The starting design is a 63-residue minibinder that lays its second and third helices, and the loop between them, against a loop-rich surface of an ascomycete D-xylose reductase.

Target: MPSLSLADTLPLPNSSVRIPRLGFGVYQSSPSVCVQSCLAALQVGYRHIDTAQFYRNEAQVGEAVKKSGLARSEVFVTTKILSPGGSIEKSYQKCIDSVEKIDSGGYVDLFLIHSPNAGGKARKEMWLALEKLYEEGKAKSIGVSNYGVGHIEEMKSYAKVWPPHVNQIELHPWCQQRTITSYCQKQGIIIEAYSPLVRNYKANDPALVSLAKKYNKSTAQILIRYCLQKDWVPLPKSDNPERIKQNADVYGFEISAEDVGTLDSLDQGDAGAIVQAVSNEYIISDSH

Starting design: MKEKIKEFFEKLKEELKNVKMVEAEEFQDKVIKEFEEKFGGESPDDSPFMYLFMEAFEEHLGQ

Predicted complex (target, then binder):
């Protein structure tokens, strides 16, 4: 298998846009530290930052990109809308506000619906708002998060842009969500993995520790490399500069097929999830 | 101060049980304003309260 590099990207379906295969997540990065953490990530070589309206740090991500000295086109920025505005126009305005915070007068590279759980009316409203941003070039790509198969199939009834470019879901060896990942890969939908480090809750798992020793890497590096080899885009988060650097140092080794198989065997289905947004299979309709 | 913030957090967890996803960001805004009013105008954004609140909200969303 050819060696990957930090500059590697994946193509989005039906689009000329490519997404960097490693992203930097900023969930729970407070406004006072977020700029510094993003700058550290960009200096290491990350070119993909993932934020959301709900994280309350979109403006800080934008500030970091400007302070980095990189051209805006060199950095892939994702944000997300959690709750609908109450009409397509109001949801659109919420998304425009995010674009202004991140890149005033410009664009975001990817805009996601953060969760399917506001209901079918809300899912449609927010998607149509995102399609408007996409048509106007304010979002270069649009996708979803925590969506199951039924949610993505439902979109066929109203979406002009189908499939969504991305589905961002919880993924790590203990929560592999095989039904939705298999579906997404079959459709060409790019899969992003959130909580790929399991918030360090599995750092002492014997299989993981053994593999870390075998490859002379940290447990975090094993988990991130596993995601890369599954063709998922992992989004590790850290506010520690040394950890940010270490989490990007995942290209100098390859996990063997046998050892990937060992990690695959750790799957616990829904019981392995630490976030567990309900999205995995057949939420096709609801009364919202 | 820590004890009062913990009491405030526990009250919010109880209120959160009735919050629907469509109200999620509005509830977040409400919580922040109430925190500022109760604790001397300081934003909770850089405090441990915000980490705990986001986790509680995430758990509710995963229900």
């Amino acid at each position: 298998m050819p060696s990957l590099s930090l500059a590697d990207t994946l193509p989005l379906p039906n689009s000329s846009v490519r997404i960097p295969r490693l992203g930097f997540g900023v969930y729970q990065s407070s406004p006072s530290v977020c700029v510094q953490s993003c700058l550290a990530a960009l200096q290491v070589g990350y070119r993909h930052i993932d934020t959301a309206q709900f994280y309350r740090n979109e403006a800080q991500v934008g500030e970091a990109v400007k302070k980095s000295g990189l051209a805006r086109s060199e950095v892939f920025v994702t944000t997300k809308i959690l709750s609908p505005g109450g009409s397509i126009e109001k949801s659109y305005q919420k998304c425009i506000d995010s674009v202004e915070k991140i890149d005033s007068g410009g664009y975001v590279d990817l805009f996601l619906i953060h969760s399917p759980n506001a209901g079918g009316k809300a899912r449609k409203e927010m998607w149509l708002a995102l399609e408007k941003l996409y048509e106007e070039g304010k979002a270069k790509s649009i996708g979803v998060s925590n969506y199951g198969v039924g949610h993505i199939e439902e979109m066929k009834s109203y979406a002009k842009v189908w499939p969504p470019h991305v589905n961002q879901i919880e993924l790590h060896p203990w929560c592999q969500q095989r039904t939705i990942t298999s579906y997404c890969q079959k459709q060409g939908i790019i899969i992003e993995a959130y909580s790929p480090l399991v918030r360090n809750y599995k750092a002492n798992d014997p299989a993981l520790v053994s593999l870390a020793k075998k490859y002379n890497k940290s447990t975090a590096q094993i988990l991130i490399r596993y995601c890369l080899q599954k063709d998922w885009v992992p989004l590790p988060k850290s506010d520690n500069p040394e950890r940010i650097k270490q989490n990007a140092d995942v290209y100098g080794f390859e996990i063997s097929a046998e050892d990937v198989g060992t990690l695959d065997s750790l799957d616990q289905g829904d019981a392995g999830a630490i976030v567990q947004a309900v999205s995995n299979e057949y939420i096709i309709s609801d009364s919202h | 101060m820590k004890e009062k913030i913990k009491e405030f957090f526990e009250k919010l967890k109880e209120e959160l049980k009735n919050v629907k996803m469509v109200e999620a960001e509005e509830f977040q805004d409400k919580v922040i304003k109430e925190f500022e009013e109760k604790f001397g105008g300081e934003s909770p954004d850089d405090s441990p309260f915000m980490y705990l609140f986001m986790e509680a909200f995430e758990e509710h969303l995963g229900q």

On binder helix 2, Met21 and Val22 rest against target Ala118, Glu25 pairs with target Lys94, and Gln28 contacts target Phe54 and Arg56. The binder loop meets target Ser30, Pro31, Ser32 and Arg56, while helix 3 reaches target Tyr27, Gln28, Phe54 and Arg199. All structures and effects on binding here are computed, not measured. Each mutant is built from and compared with the baseline, the best design so far.

## E58R

E58R gives a far poorer predicted binder and is dropped. Binder Glu58, on helix 3, forms a salt bridge with target Arg199 and leans on target Val275. Arginine replaces that attraction with a like charge, which this version of the binder may be unable to offset. The mutant cannot be placed reliably on the target, so its contacts are unknown.

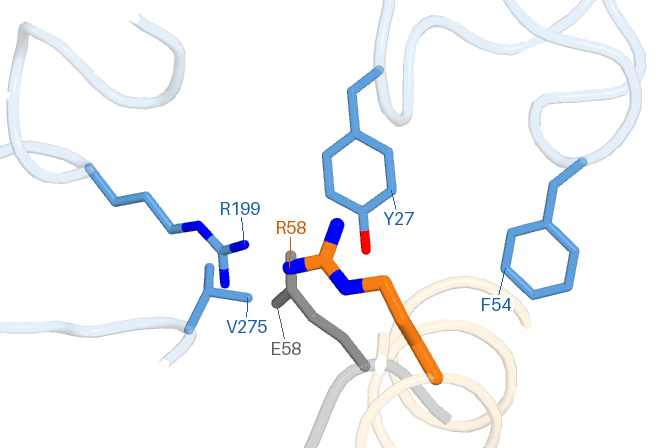
E58R beside target Tyr27, Phe54, Arg199 and Val275, with the old side chain gray, the new one orange and target residues blue. These views use one predicted model apiece and draw its polar contacts as dashes; a bond that most other predictions lack is treated as absent in the text.

## D45F and Y51A

With D45F and Y51A, the design is a better predicted binder and becomes the baseline. In the binder loop, Phe45 gives up the aspartate's salt bridge to target Arg56 but still lies against that residue and target Pro31, both suitable partners for an aromatic ring. On helix 3, Ala51 loses the tyrosine's hydrogen bonds to target Gln28 and only grazes it.

Target Arg56 gains a hydrogen bond from binder Gln28 and a salt bridge with binder Asp29, which may compensate, while binder Asp46 loses its bond to target Ser30. This mutant does not separate the two mutations' effects.

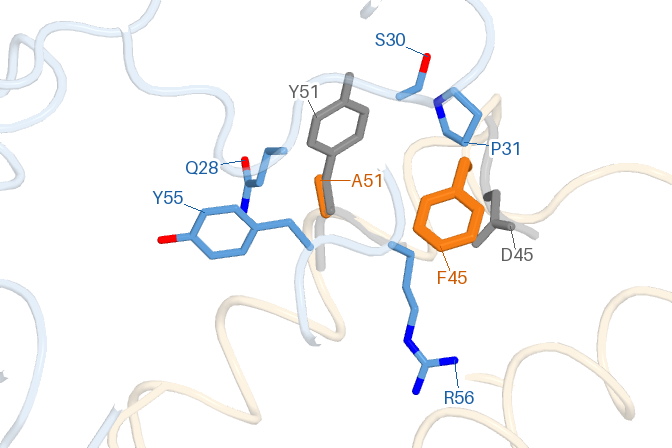
D45F and Y51A with target Gln28, Ser30, Pro31 and Arg56.

## E58R with Phe45 and Ala51

On the new baseline, E58R makes an equally good predicted binder and is not adopted. Binder Arg58 stays against target Tyr27 but loses the glutamate's hydrogen bond to it, along with the target Val275 contact and Arg199 salt bridge. Binder Glu55 now bonds to both target Tyr27 and Arg199, plausibly cushioning the like charges, and binder Leu61 reaches target Phe54.

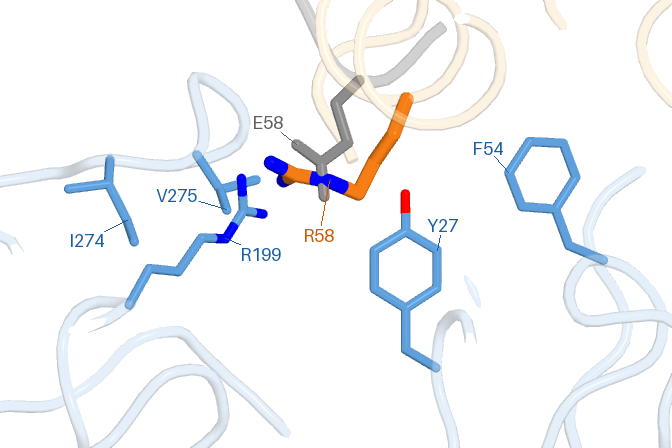
E58R with target Tyr27, Phe54, Arg199 and Val275.

## E25D and D46P

The mutant carrying E25D and D46P is a poorer predicted binder, so the baseline stands. On helix 2, the shorter Asp25 keeps the salt bridge to target Lys94, while its backbone hydrogen bond moves from target Arg56 to Ser83. In the loop, Pro46 loses the aspartate's hydrogen bond to target Ser32 and may constrain the backbone. Either mutation could be responsible.

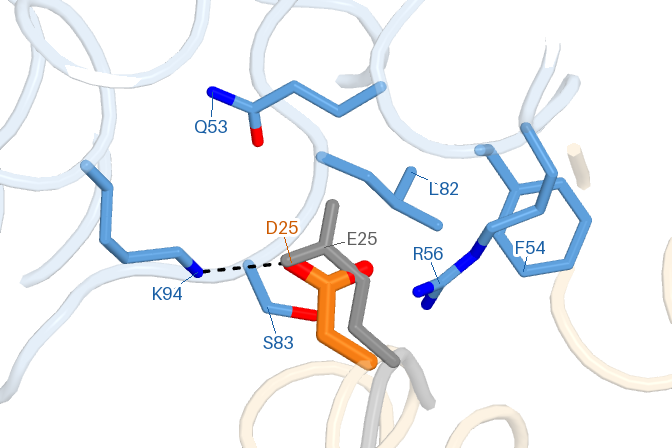
E25D with target Arg56, Ser83 and Lys94.

## E25Y and F57L

Together, E25Y and F57L yield a comparable predicted binder, and neither is kept. Binder Tyr25 loses the salt bridge to target Lys94 but lies against target Gln53 and Arg56, perhaps trading charge pairing for buried surface. On helix 3, Leu57 maintains the phenylalanine's hydrophobic contact with target Phe54.

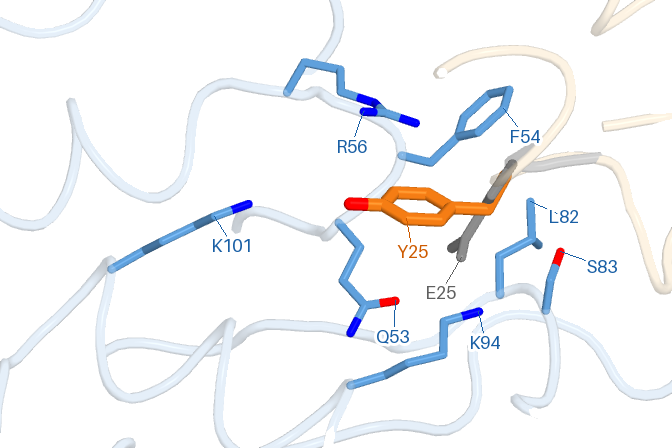
E25Y with target Gln53, Arg56, Ser83 and Lys94.

## V22H

V22H produces a poorer predicted binder and is set aside. Binder Val22, on helix 2, touches target Pro84 and Ala118, whereas histidine keeps only Pro84. A larger, polar ring probably suits this small nonpolar patch less well, even though binder Glu55 gains a hydrogen bond to target Gln28.

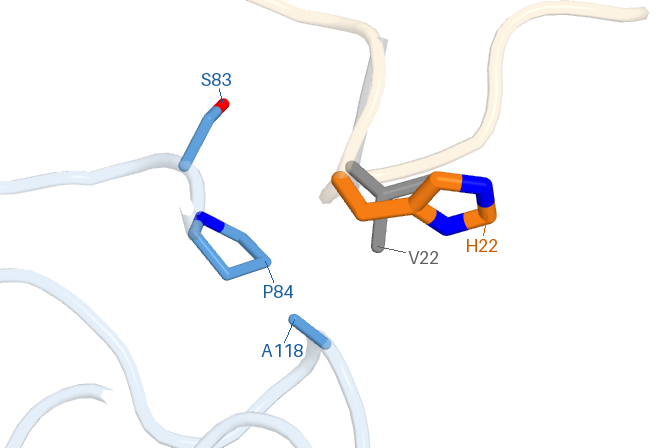
V22H with target Ser83, Pro84 and Ala118.

## A24G and F45M

Combining A24G and F45M makes a far poorer predicted binder, and both are dropped. Binder Ala24 skims target Phe54, Leu82 and Ser83, and glycine skims only Ser83. Binder Met45 meets target Pro31 and Arg56 as phenylalanine does. These contacts do not explain so large a loss, though glycine may loosen helix 2, and methionine lacks a flat ring.

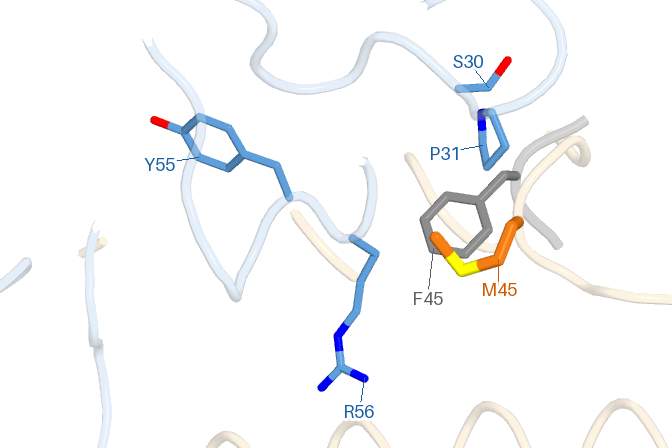
F45M with target Pro31, Tyr55 and Arg56.

## E25A and Q28E

The E25A and Q28E mutant is a much poorer predicted binder, with no dependable placement on the target, and is discarded. Alanine cannot reproduce binder Glu25's salt bridge to target Lys94. Binder Gln28 hydrogen-bonds to target Arg56 and the backbone of target Phe54, and glutamate lacks its amide donor. Either loss, or both, could matter.

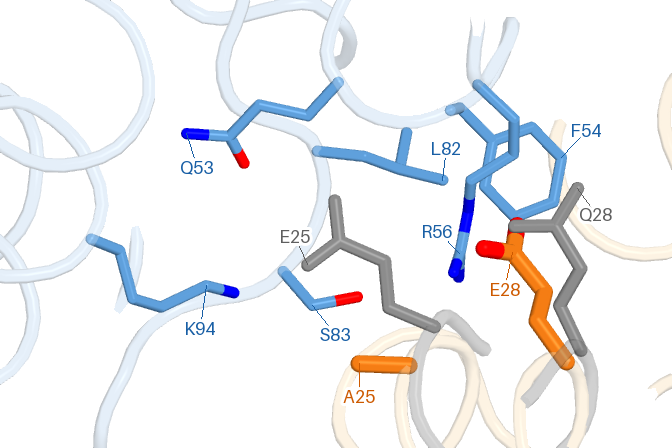
E25A and Q28E laid onto the baseline's pose, with target Phe54, Arg56, Ser83 and Lys94.

## D29V

D29V leaves the design neither a better nor a poorer predicted binder, so aspartate stays. Val29, on helix 2, loses the salt bridge to target Arg56 and hardly reaches it. Binder Glu25 picks up that pairing, suggesting that nearby acids can substitute for one another.

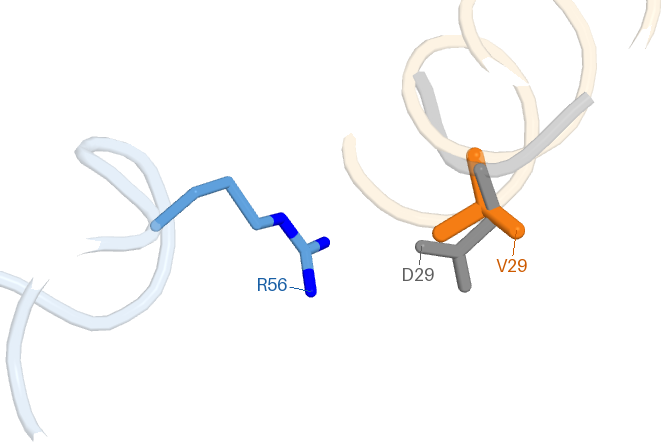
D29V with target Arg56.

## Q63I

Q63I makes a better predicted binder and joins the baseline. At the binder's C-terminus, glutamine hydrogen-bonds to target His114, whereas isoleucine settles against target Phe54 and Leu82. Covering these hydrophobic side chains appears to be worth more than the polar bond.

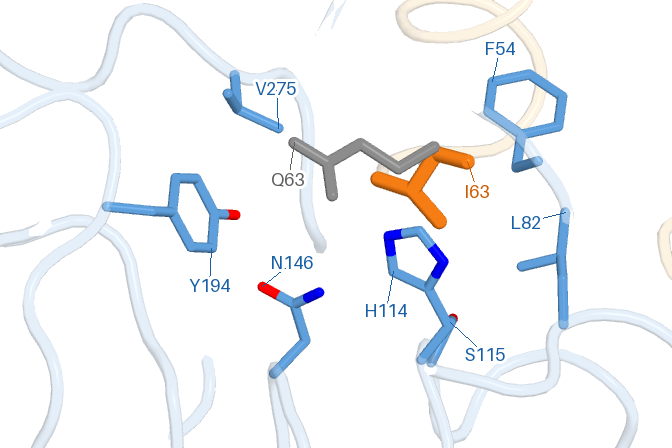
Q63I with target Phe54, Leu82, His114 and Ser115.

## F57I

With F57I, the mutant is about as good a predicted binder as the baseline, which keeps phenylalanine. Binder Ile57 still rests on target Phe54, although binder Met54 loses a backbone hydrogen bond to target Tyr27. As the leucine mutant also suggests, an aromatic ring seems optional here.

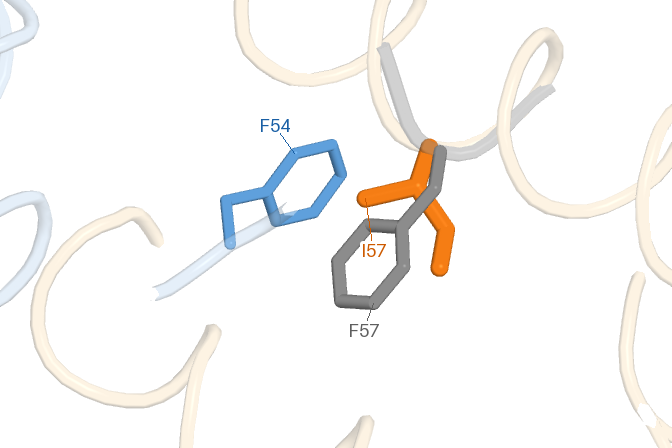
F57I with target Phe54.

## F57W

F57W results in a poorer predicted binder and is not kept. Binder Trp57 contacts target Phe54 just as phenylalanine does, so the contacts offer no explanation. Since leucine and isoleucine are tolerated, tryptophan may be too bulky.

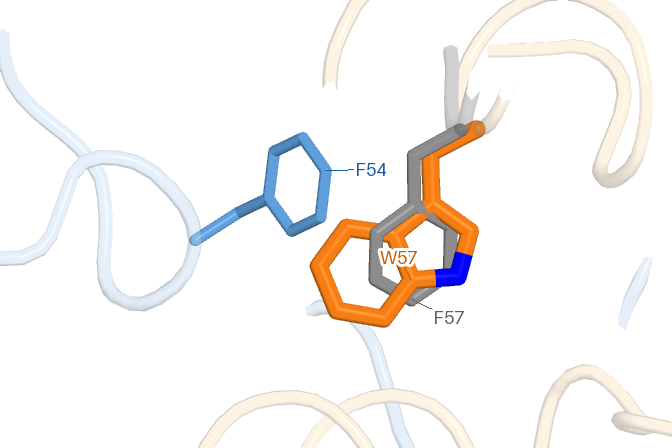
F57W with target Phe54.

## M21H and E58R

Pairing M21H with E58R gives a better predicted binder, and both enter the baseline. On helix 2, His21 keeps the methionine's backbone hydrogen bond to target Ser83 and its contacts with target Asn117 and Ala118, but leaves target Leu82. Binder Arg58 again sits on target Tyr27, giving up target Val275 and the Arg199 salt bridge. As before, binder Glu55 engages target Tyr27 and Arg199, and binder Leu61 meets target Phe54.

E58R's neutral result on an earlier baseline hints at a role for His21, but M21H is never tested alone, so the gain belongs to the pair.

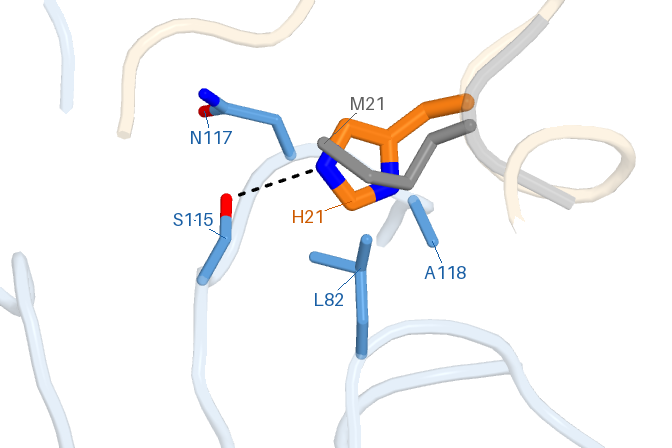
M21H with target Leu82, Ser115, Asn117 and Ala118.

## E25L and D29L

A mutant with E25L and D29L is a far poorer predicted binder and is dropped. No trustworthy complex emerges. In the baseline, binder Glu25 and Asp29 pair with target Lys94 and Arg56, respectively. Other mutants tolerate losing one acid or the other, but replacing both may leave this basic patch without a countercharge.

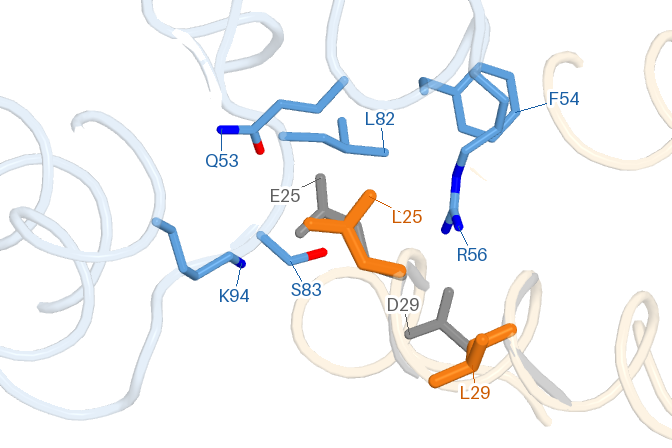
E25L and D29L laid onto the baseline's pose, with target Arg56, Ser83 and Lys94.

## A51Y

A51Y, which restores the starting tyrosine, makes a poorer predicted binder, so alanine stays. Binder Tyr51 keeps the backbone hydrogen bond to target Gln28 and adds contact with target Gln28 and Ser30. However, hydrogen bonds from binder Asp46 to target Ser32 and from binder Met54 to target Tyr27 disappear. The ring may keep its neighbors from seating closely.

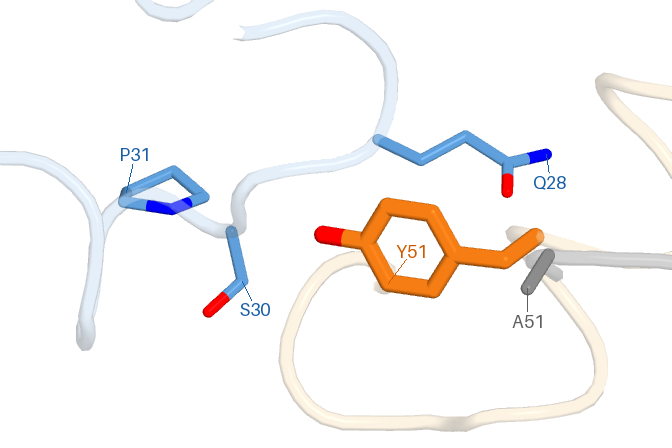
A51Y with target Gln28, Ser30 and Pro31.

## The best design

The best design in the series carries M21H, D45F, Y51A, E58R and Q63I. It is a far better predicted binder than the start, and its interface is modelled with confidence.

Final design: MKEKIKEFFEKLKEELKNVKHVEAEEFQDKVIKEFEEKFGGESPFDSPFMALFMEAFREHLGI

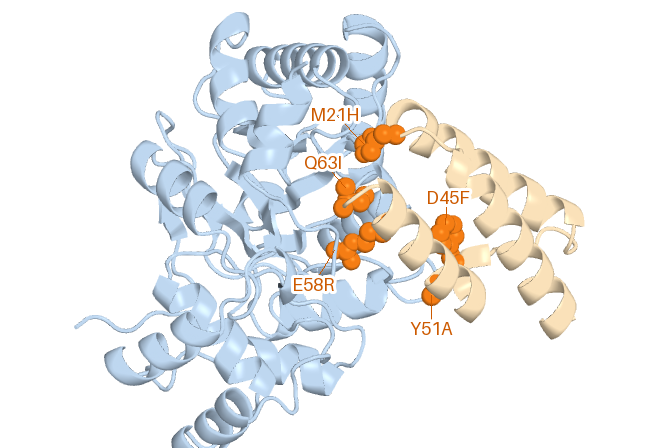
The final complex, with the target pale blue, the binder pale orange and side chains that differ from the start as orange spheres.

## What this target wants

The predictions favor hydrophobic cover over target Phe54 and Leu82, supplied by binder Ile63 along with Met54, Leu61 and a phenylalanine or branched aliphatic residue at 57. Target Pro84 and Ala118 favor compact, nonpolar valine at binder position 22.

Around target Arg56 and Lys94, the favored binder has Gln28 for hydrogen bonding, an acid at one or both of positions 25 and 29, and Phe45 against target Pro31, though Gln28 and Phe45 are never varied alone. Binder position 51 does better small. His21 and Arg58 are favored as a pair, with binder Glu55 supplying the acid for target Arg199.

The predictions argue against histidine at binder position 22, tyrosine at 51 and tryptophan at 57, and against the pairs E25D with D46P, A24G with F45M, and E25A with Q28E. They also disfavor replacing both acids at 25 and 29 with leucine.